Biochemist: The target is a cAMP-binding domain from Propionispira, of the kind found in CRP or the regulatory subunits of cAMP-dependent protein kinases.

Target sequence: MKSYSDFLVDVALFANIEKDKIDGMLDCLGTIKRSYKKGETIFLSGDPVLGVGILMSGSVQISQEDILGNQTILGQVLAGQIFAETIVCAGVEHSPVTTMALLDCEILFLQFKRLVTTCTSACQFHSQLIENMLQILAQKNLIMNRKNRLLSQRSIHEKLNQFFMDMIEQHGTYKFKISFSRNQLADYLCVDRSALSRALSKMQQNGKLNFKKNEFEIINL

Starting minibinder: DDDLDEEEDEEFNEALAEFETKSMKAFAKLRKKFEKGEISLEEALEELRKEFDKMKAEIKKSVSPKVARYVVENYVDPLYEQKADRLLAIAEQ

Modelled complex:
């Protein structure tokens, strides 16, 4: 690959960075390209990681096993998104999660800590890259805080109320689409899928909301 | 019921991942041609539309009609509008 700048200029980590500066930044970051086949493990829980990963193509599943061997899907990485940034930026030597290629993947791994620990940079855009990472981490932390509030609710009805209140706040409207399927929403809320479906139907029947597919209109929570 | 079952959810995830990869790569190539002056803004917007129509057709052939509608309505069409707006913004620079 000769240059990745045409792709990377539209990736959040490189926001507000001129396209012609990106290749030089990749050199400074010690970028490593790796390819993975569908079903291949990228790194296991307990492994060191190569750096911050940028998914150029394919899909990556992030998961965790408990001590009983039960697997929990934590998320999915799509093209243009980054992963392992929390591991790298927090200085965690051994991954707390497992990552696996769900499709054939092409990944760029960045040695992101080199920007912070190696003071040889003369590039004015290194500070922008660090600011972009702070923004990404801060946004992920806000999302995790909202999820913690949801998971602290005991009943499925309370979880749905909190979830929809969060969606109203995020969208700034009482009518919105969510990107979750019912299976994904049930997993996100840690509830049984059929219980979720019954709770949503009951809320609609009681005039609390209307929904069709993934489109919701909140009336009176 | 319009909800996706477990098999349909797997179809959805794979179709979405393939679409995101193709859209990122197609836009990168298109943006490069436009920025080099090889095509006009009108030509870039038309090429974007053609590429997205092609991706929609591929999705409709690869998954069930229910899954295809879900992916197209919630991901493909909104991303098309976002990328069209991005081209307009680049043209103003």
């Amino acid at each position: 690959m000769k240059s990745y700048s045409d792709f990377l200029v539209d990736v959040a980590l490189f926001a507000n960075i001129e396209k012609d500066k990106i290749d030089g930044m990749l050199d400074c970051l010690g970028t490593i390209k790796r390819s993975y086949k569908k079903g291949e493990t990228i790194f296991l829980s307990g492994d060191p990681v190569l750096g911050v990963g940028i998914l150029m193509s394919g899909s990556v599943q992030i998961s965790q096993e408990d001590i009983l061997g039960n697997q929990t899907i934590l998320g999915q990485v799509l093209a243009g998104q980054i992963f392992a940034e929390t591991i790298v930026c927090a200085g965690v030597e051994h991954s707390p999660v497992t990552t696996m290629a769900l499709l054939d993947c092409e990944i760029l791994f960045l040695q992101f800590k080199r920007l912070v620990t190696t003071c040889t940079s003369a590039c004015q855009f290194h500070s922008q890259l660090i600011e972009n990472m702070l923004q990404i981490l801060a946004q992920k932390n806000l999302i995790m805080n909202r999820k913690n509030r949801l998971l602290s609710q005991r009943s499925i009805h309370e979880k749905l109320n909190q979830f929809f209140m969060d969606m109203i706040e995020q969208h700034g409207t009482y009518k919105f689409k969510i990107s979750f399927s019912r299976n994904q929403l049930a997993d996100y809320l840690c509830v049984d899928r059929s219980a979720l479906s019954r709770a949503l139907s009951k809320m609609q029947q009681n005039g609390k909301l209307n929904f069709k597919k993934n489109e919701f209109e909140i009336i009176n929570l | 019921d319009d909800d996706l079952d477990e098999e349909e959810d797997e179809e959805f995830n794979e179709a979405l991942a393939e679409f995101e990869t193709k859209s990122m790569k197609a836009f990168a190539k298109l943006r490069k041609k436009f920025e080099k002056g090889e095509i006009s803004l009108e030509e870039a917007l038309e090429e974007l539309r053609k590429e997205f129509d092609k991706m929609k057709a591929e999705i409709k052939k690869s998954v069930s009609p229910k899954v295809a509608r879900y992916v197209v309505e919630n991901y493909v069409d909104p991303l098309y509008e976002q990328k069209a707006d991005r081209l307009l913004a680049i043209a103003e620079q």

Structural biologist: Every structure and binding outcome here comes from computation, not experiment.

Biochemist: Might the A28S/Y70F mutant be expected to bind more poorly than the starting design?

Structural biologist: Binder Ala28 rests against target Asp6, and binder Tyr70 against target Asn214. Predicted binding is similar, so the starting design remains the current lead. Ser28 hydrogen-bonds to the Asp6 backbone and Phe70 moves onto target Phe180 and Ser181, apparently without net benefit.

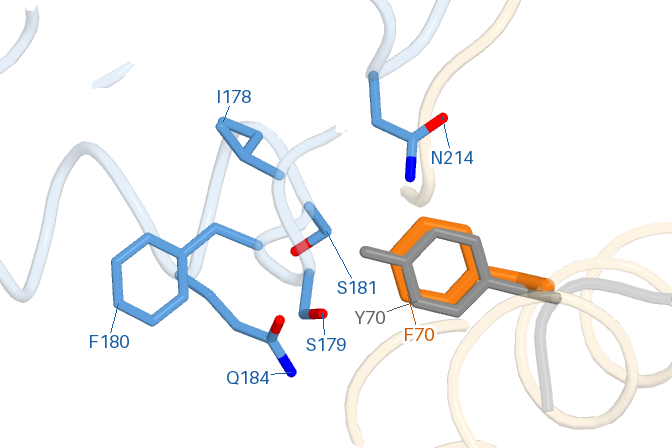
Y70F near target Phe180, Ser181 and Asn214, with the old side chain gray, the new one orange and target residues blue. These views use one predicted model apiece and draw its polar contacts as dashes; some don't hold up in repeat predictions, and the text doesn't count them.

Biochemist: True or false: E73I/R86L strengthens predicted binding.

Structural biologist: Glu73 grazes target Lys177, and Arg86 forms a salt bridge with target Asp10. False; predicted binding gets far weaker. No reliable pose emerges. Losing the bridge may matter, but neither replacement is tested alone.

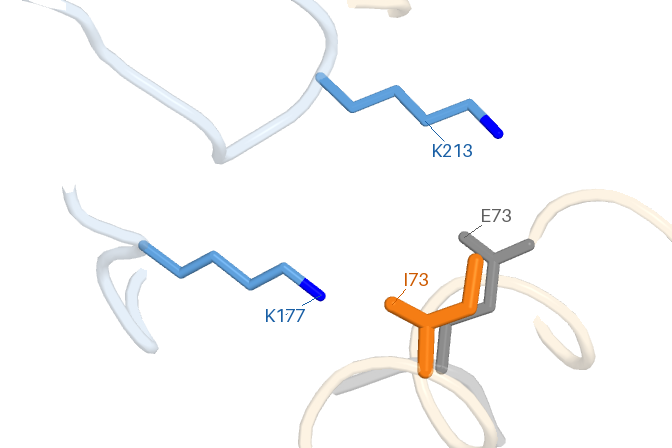
E73I, overlaid on the earlier pose, beside target Lys177 and Lys213.

Biochemist: Evaluate the effect of R69E on computed affinity.

Structural biologist: Arg69, in the third helix, sits near target Lys213, another positive charge. Predicted affinity increases, making this the current lead. Glu69 bridges to that lysine, probably turning repulsion into attraction.

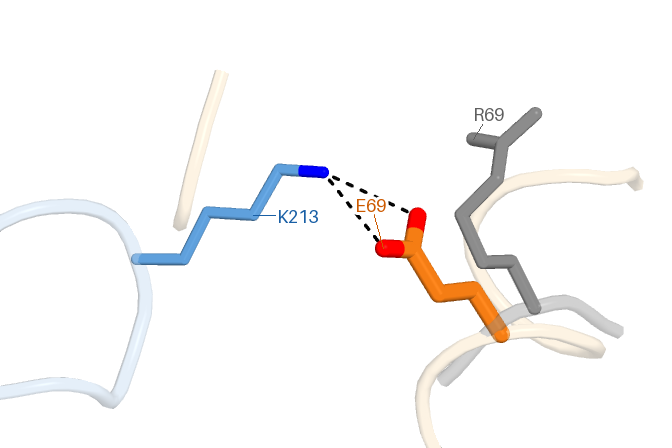
R69E beside target Lys213.

Biochemist: Is E20M/T21L predicted to bind more tightly than the current lead?

Structural biologist: In the first helix, Glu20 lies against target Leu78, while Thr21 touches target Ser57 and hydrogen-bonds to the Gly58 backbone. Modelled binding is weaker. Both new residues keep the packing, but leucine lacks a hydroxyl for that hydrogen bond, a plausible cost.

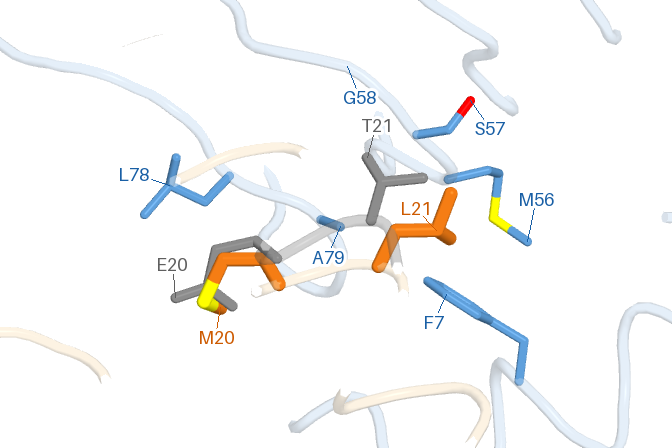
E20M/T21L near target Ser57, Gly58 and Leu78.

Biochemist: Would E20W/R86Y be expected to hold the target more firmly?

Structural biologist: Glu20 meets target Leu78, and Arg86 pairs with target Asp10. The predicted hold is less firm. Trp20 adds packing and a hydrogen bond at target Ala79, but Tyr86 offers Asp10 only a hydrogen bond. Losing the charge pair may outweigh the additions.

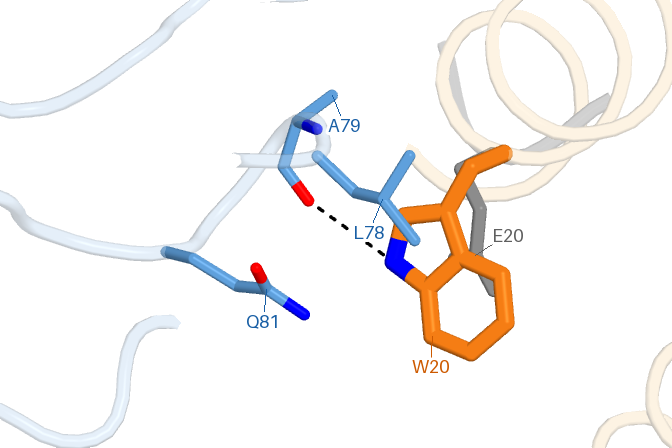
E20W near target Leu78, Ala79 and Gln81.

Biochemist: How does L4F/A17G stack up against the current lead?

Structural biologist: Leu4, in the opening loop, touches target Ser181 and bonds through its backbone to target Asn183. Ala17 skims the target around Gly58 and Leu78. The mutant is predicted to be ahead and becomes the current lead. Phe4 has no stable contact, Gly17 hardly any, and binder Glu69 loses its bridge, so the contacts leave the gain unexplained.

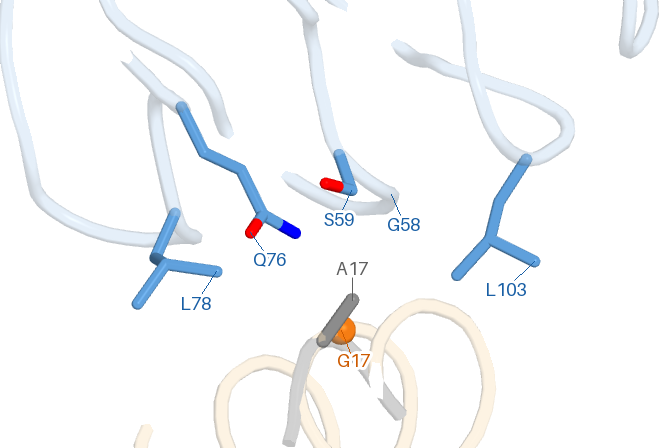
A17G facing target Gly58, Ser59 and Leu78.

Biochemist: Might G17H/R31H be expected to bind more poorly?

Structural biologist: Gly17 skims that same surface, while Arg31 lies against target Val9 and bridges to Asp10. Yes, far poorer binding is expected, with no dependable pose. Histidine may crowd position 17, and is probably too short and weakly charged to stand in for Arg31.

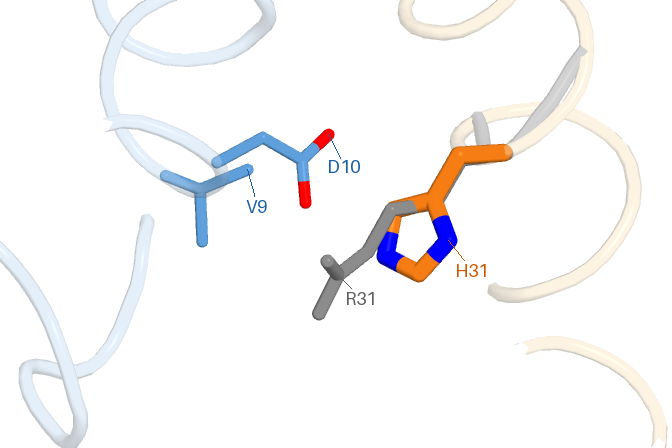
R31H, overlaid on the earlier pose, beside target Val9 and Asp10.

Biochemist: True or false: D2Y/N13R strengthens modelled binding.

Structural biologist: Asp2 only brushes target Ser181, Lys213 and Asn214, as Asn13 does target Gln76 and Leu102. True, predicted binding improves, and both replacements are kept. Tyr2 packs against all three neighbours and makes a backbone hydrogen bond with target Arg182. Arg13 lies against Gln76, bonding to it through the backbone. Either larger side chain may help by filling a loose contact.

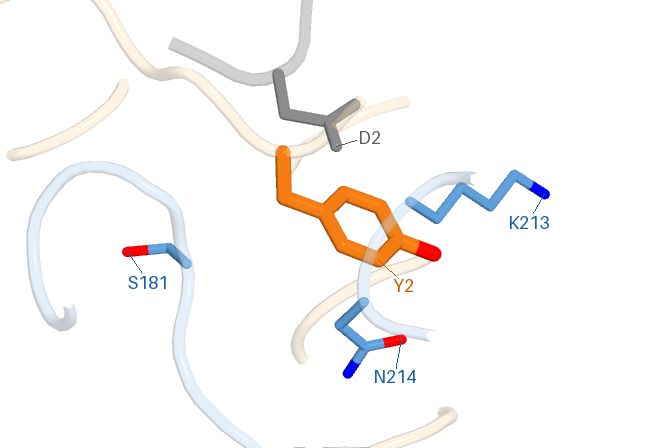
D2Y near target Ser181, Lys213 and Asn214.

Biochemist: What does E35A do to predicted affinity?

Structural biologist: Glu35 forms a salt bridge with target Lys19. Computed affinity decreases. Alanine makes no lasting contact, suggesting that the charge pair is useful.

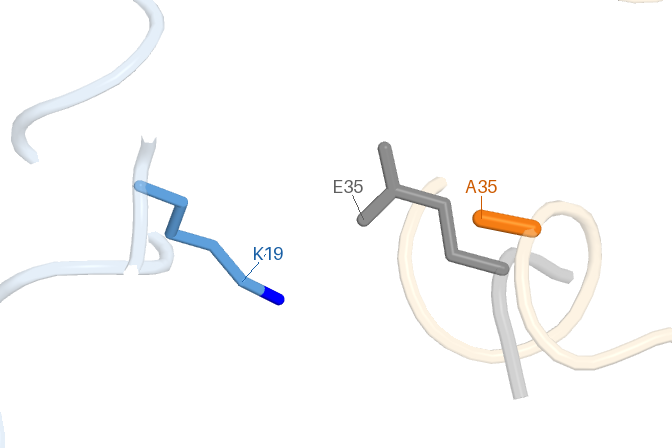
E35A beside target Lys19.

Biochemist: Is G17Y/N74W expected to bind more tightly than the current lead?

Structural biologist: Gly17 lightly touches the target near Gly58, and Asn74 hydrogen-bonds to target Asn214. Predicted binding is far weaker, and no pose is trustworthy. Either bulky ring could obstruct the fit.

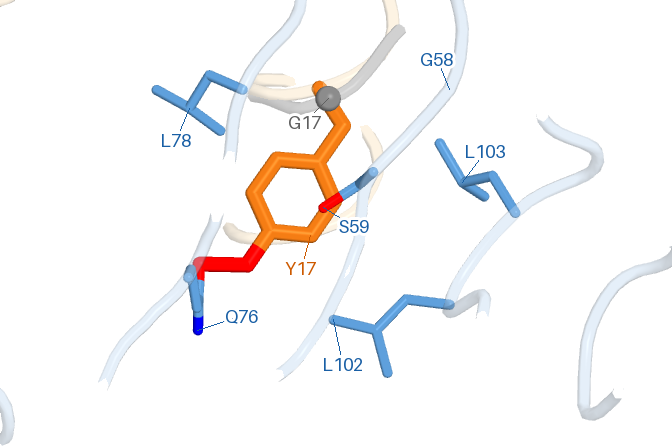
G17Y near target Gly58, Leu78 and Leu103.

Biochemist: Would M24V give a firmer predicted hold?

Structural biologist: Met24 nestles against target Phe7 and Ala79. The modelled hold is less firm. Valine touches both too, but being short and branched, it probably fills this hydrophobic patch less well.

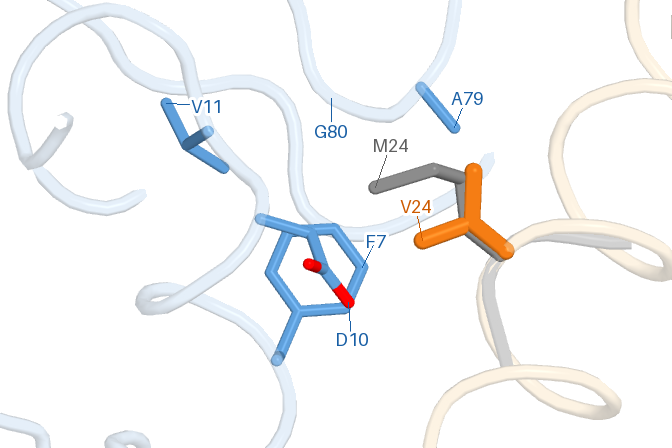
M24V near target Phe7 and Ala79.

Biochemist: How does R31I compare with the current lead?

Structural biologist: Arg31 lies across target Val9 and Asp10, pairing with the latter's charge. The mutant falls far behind in predicted binding. Ile31 has no stable contact, and binder Phe27 also leaves Asp10, so arginine seems to anchor this region.

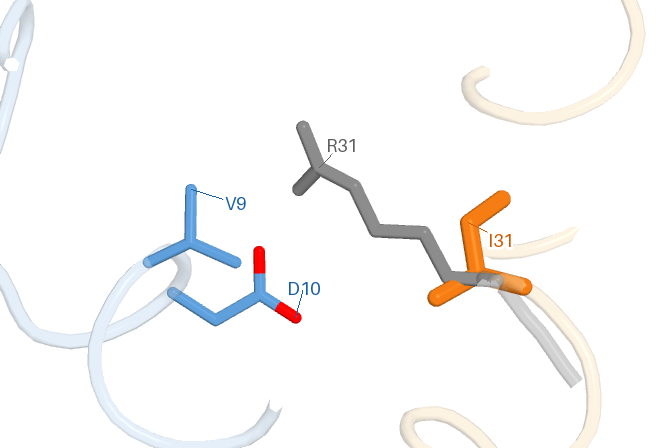
R31I beside target Val9 and Asp10.

Biochemist: Might D3N/Y75F be expected to bind more poorly?

Structural biologist: Asp3 touches target Arg182, bridges to Arg193 and hydrogen-bonds to Ser197, while binder Tyr75 hydrogen-bonds to target Gln184. Yes, much poorer binding is expected. Without a credible pose, I can only suspect the missing charge, the missing hydroxyl, or both.

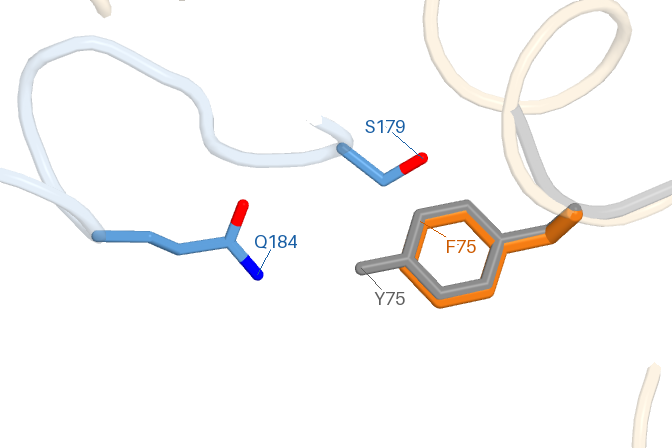
Y75F, overlaid on the earlier pose, near target Ser179 and Gln184.

Biochemist: True or false: R13L/E14R strengthens computed binding.

Structural biologist: Arg13 rests on target Gln76, and Glu14 pairs with target Lys38 while touching Leu103. False; predicted binding gets weaker. Leu13 keeps the backbone bond but loses the packing, and Arg14 forfeits the salt bridge. Either loss could be responsible.

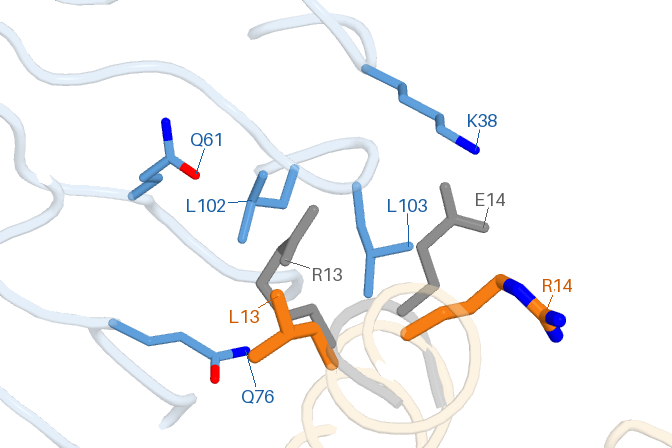
R13L/E14R near target Lys38, Gln76 and Leu103.

Biochemist: Evaluate the effect of Y2Q/R31V on modelled affinity.

Structural biologist: Tyr2 covers target Ser181, Lys213 and Asn214, and Arg31 engages target Val9 and Asp10. Predicted affinity decreases. Gln2 retains only Lys213, and Val31 loses both partners, again suggesting that arginine matters. The contacts don't explain why the drop is smaller than with R31I.

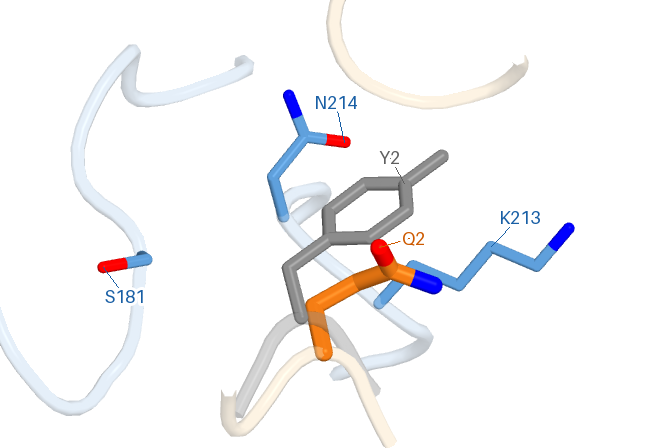
Y2Q near target Ser181, Lys213 and Asn214.

Biochemist: Is Y70F/Y80F expected to bind more tightly than the current lead?

Structural biologist: Tyr70 now sits on target Phe180 and Ser181, hydrogen-bonding to Ser179, Ser181 and Gln184. Binder Tyr80 has no regular target contact. Yes, tighter binding is predicted, and this becomes the current lead. Phe70 keeps the packing, Phe80 stays off the interface, and binder Tyr75 switches its hydrogen bond from Gln184 to the Ser179 backbone. That rearrangement may help, but Y70F brings no gain alongside A28S, so the credit is uncertain.

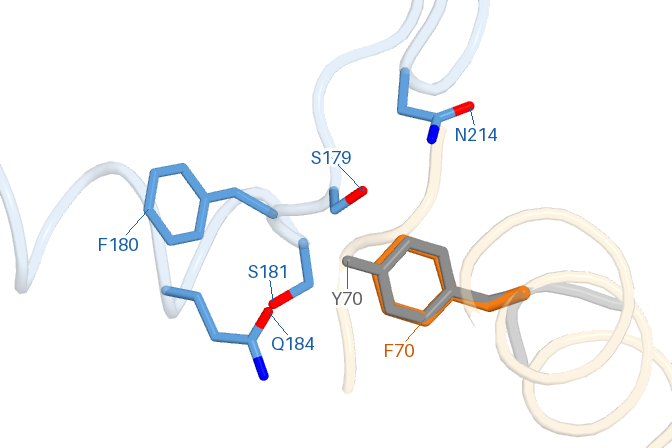
Y70F near target Ser179, Phe180, Ser181 and Gln184.

Biochemist: Would D1S/S23Q be predicted to hold the target more firmly?

Structural biologist: Asp1 bridges to target Arg182 and hydrogen-bonds to the Lys213 backbone, while binder Ser23 has no consistent target partner. The expected hold is less firm. Ser1 merely brushes those residues and Gln23 adds no contact, so the lost aspartate is the likelier cause.

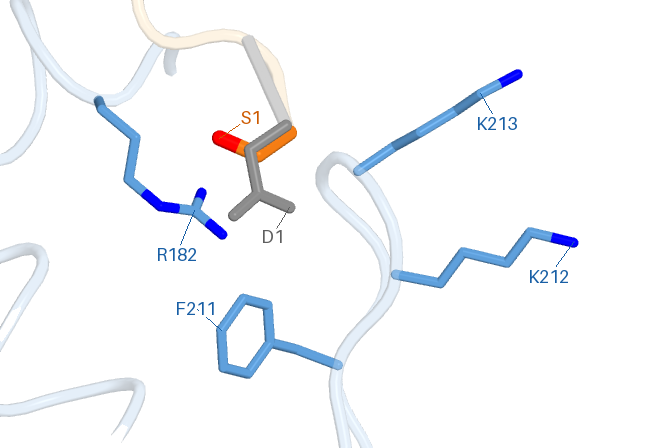
D1S near target Arg182 and Lys213.

Biochemist: Which design is best overall?

Structural biologist: The one carrying D2Y/L4F/N13R/A17G/R69E/Y70F/Y80F, which has a confidently modelled interface and is predicted to bind far better than the starting design.

Its sequence: DYDFDEEEDEEFREALGEFETKSMKAFAKLRKKFEKGEISLEEALEELRKEFDKMKAEIKKSVSPKVAEFVVENYVDPLFEQKADRLLAIAEQ

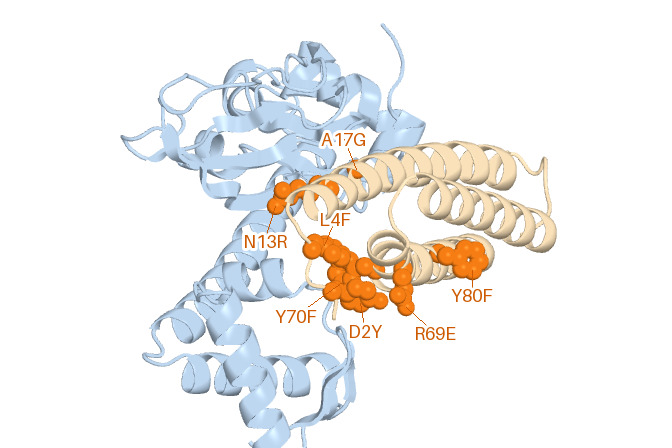
The final complex, with the target pale blue, the binder pale orange and side chains that differ from the start as orange spheres.

Biochemist: What does this target want from a binder?

Structural biologist: The predictions favor matched charges. Single replacements support Arg31 against target Asp10 most strongly, then Glu35 against target Lys19 and Glu69 against target Lys213. Paired replacements suggest keeping binder Asp1, Asp3 and Glu14 acidic, facing target Arg182, Arg193 and Lys38 respectively.

For packing, they favor a long, flexible hydrophobic side chain at binder position 24, against target Phe7 and Ala79. Less certainly, they favor Tyr2 and Phe70 around target Ser181, Arg13 on target Gln76, and hydrogen-bonding side chains at binder positions 21, 74 and 75.

They disfavor breaking those charge pairs or placing a positive charge at binder position 69. Bulky rings at binder position 17 and the loss of Arg86 also look unfavorable, though both appear only alongside other replacements.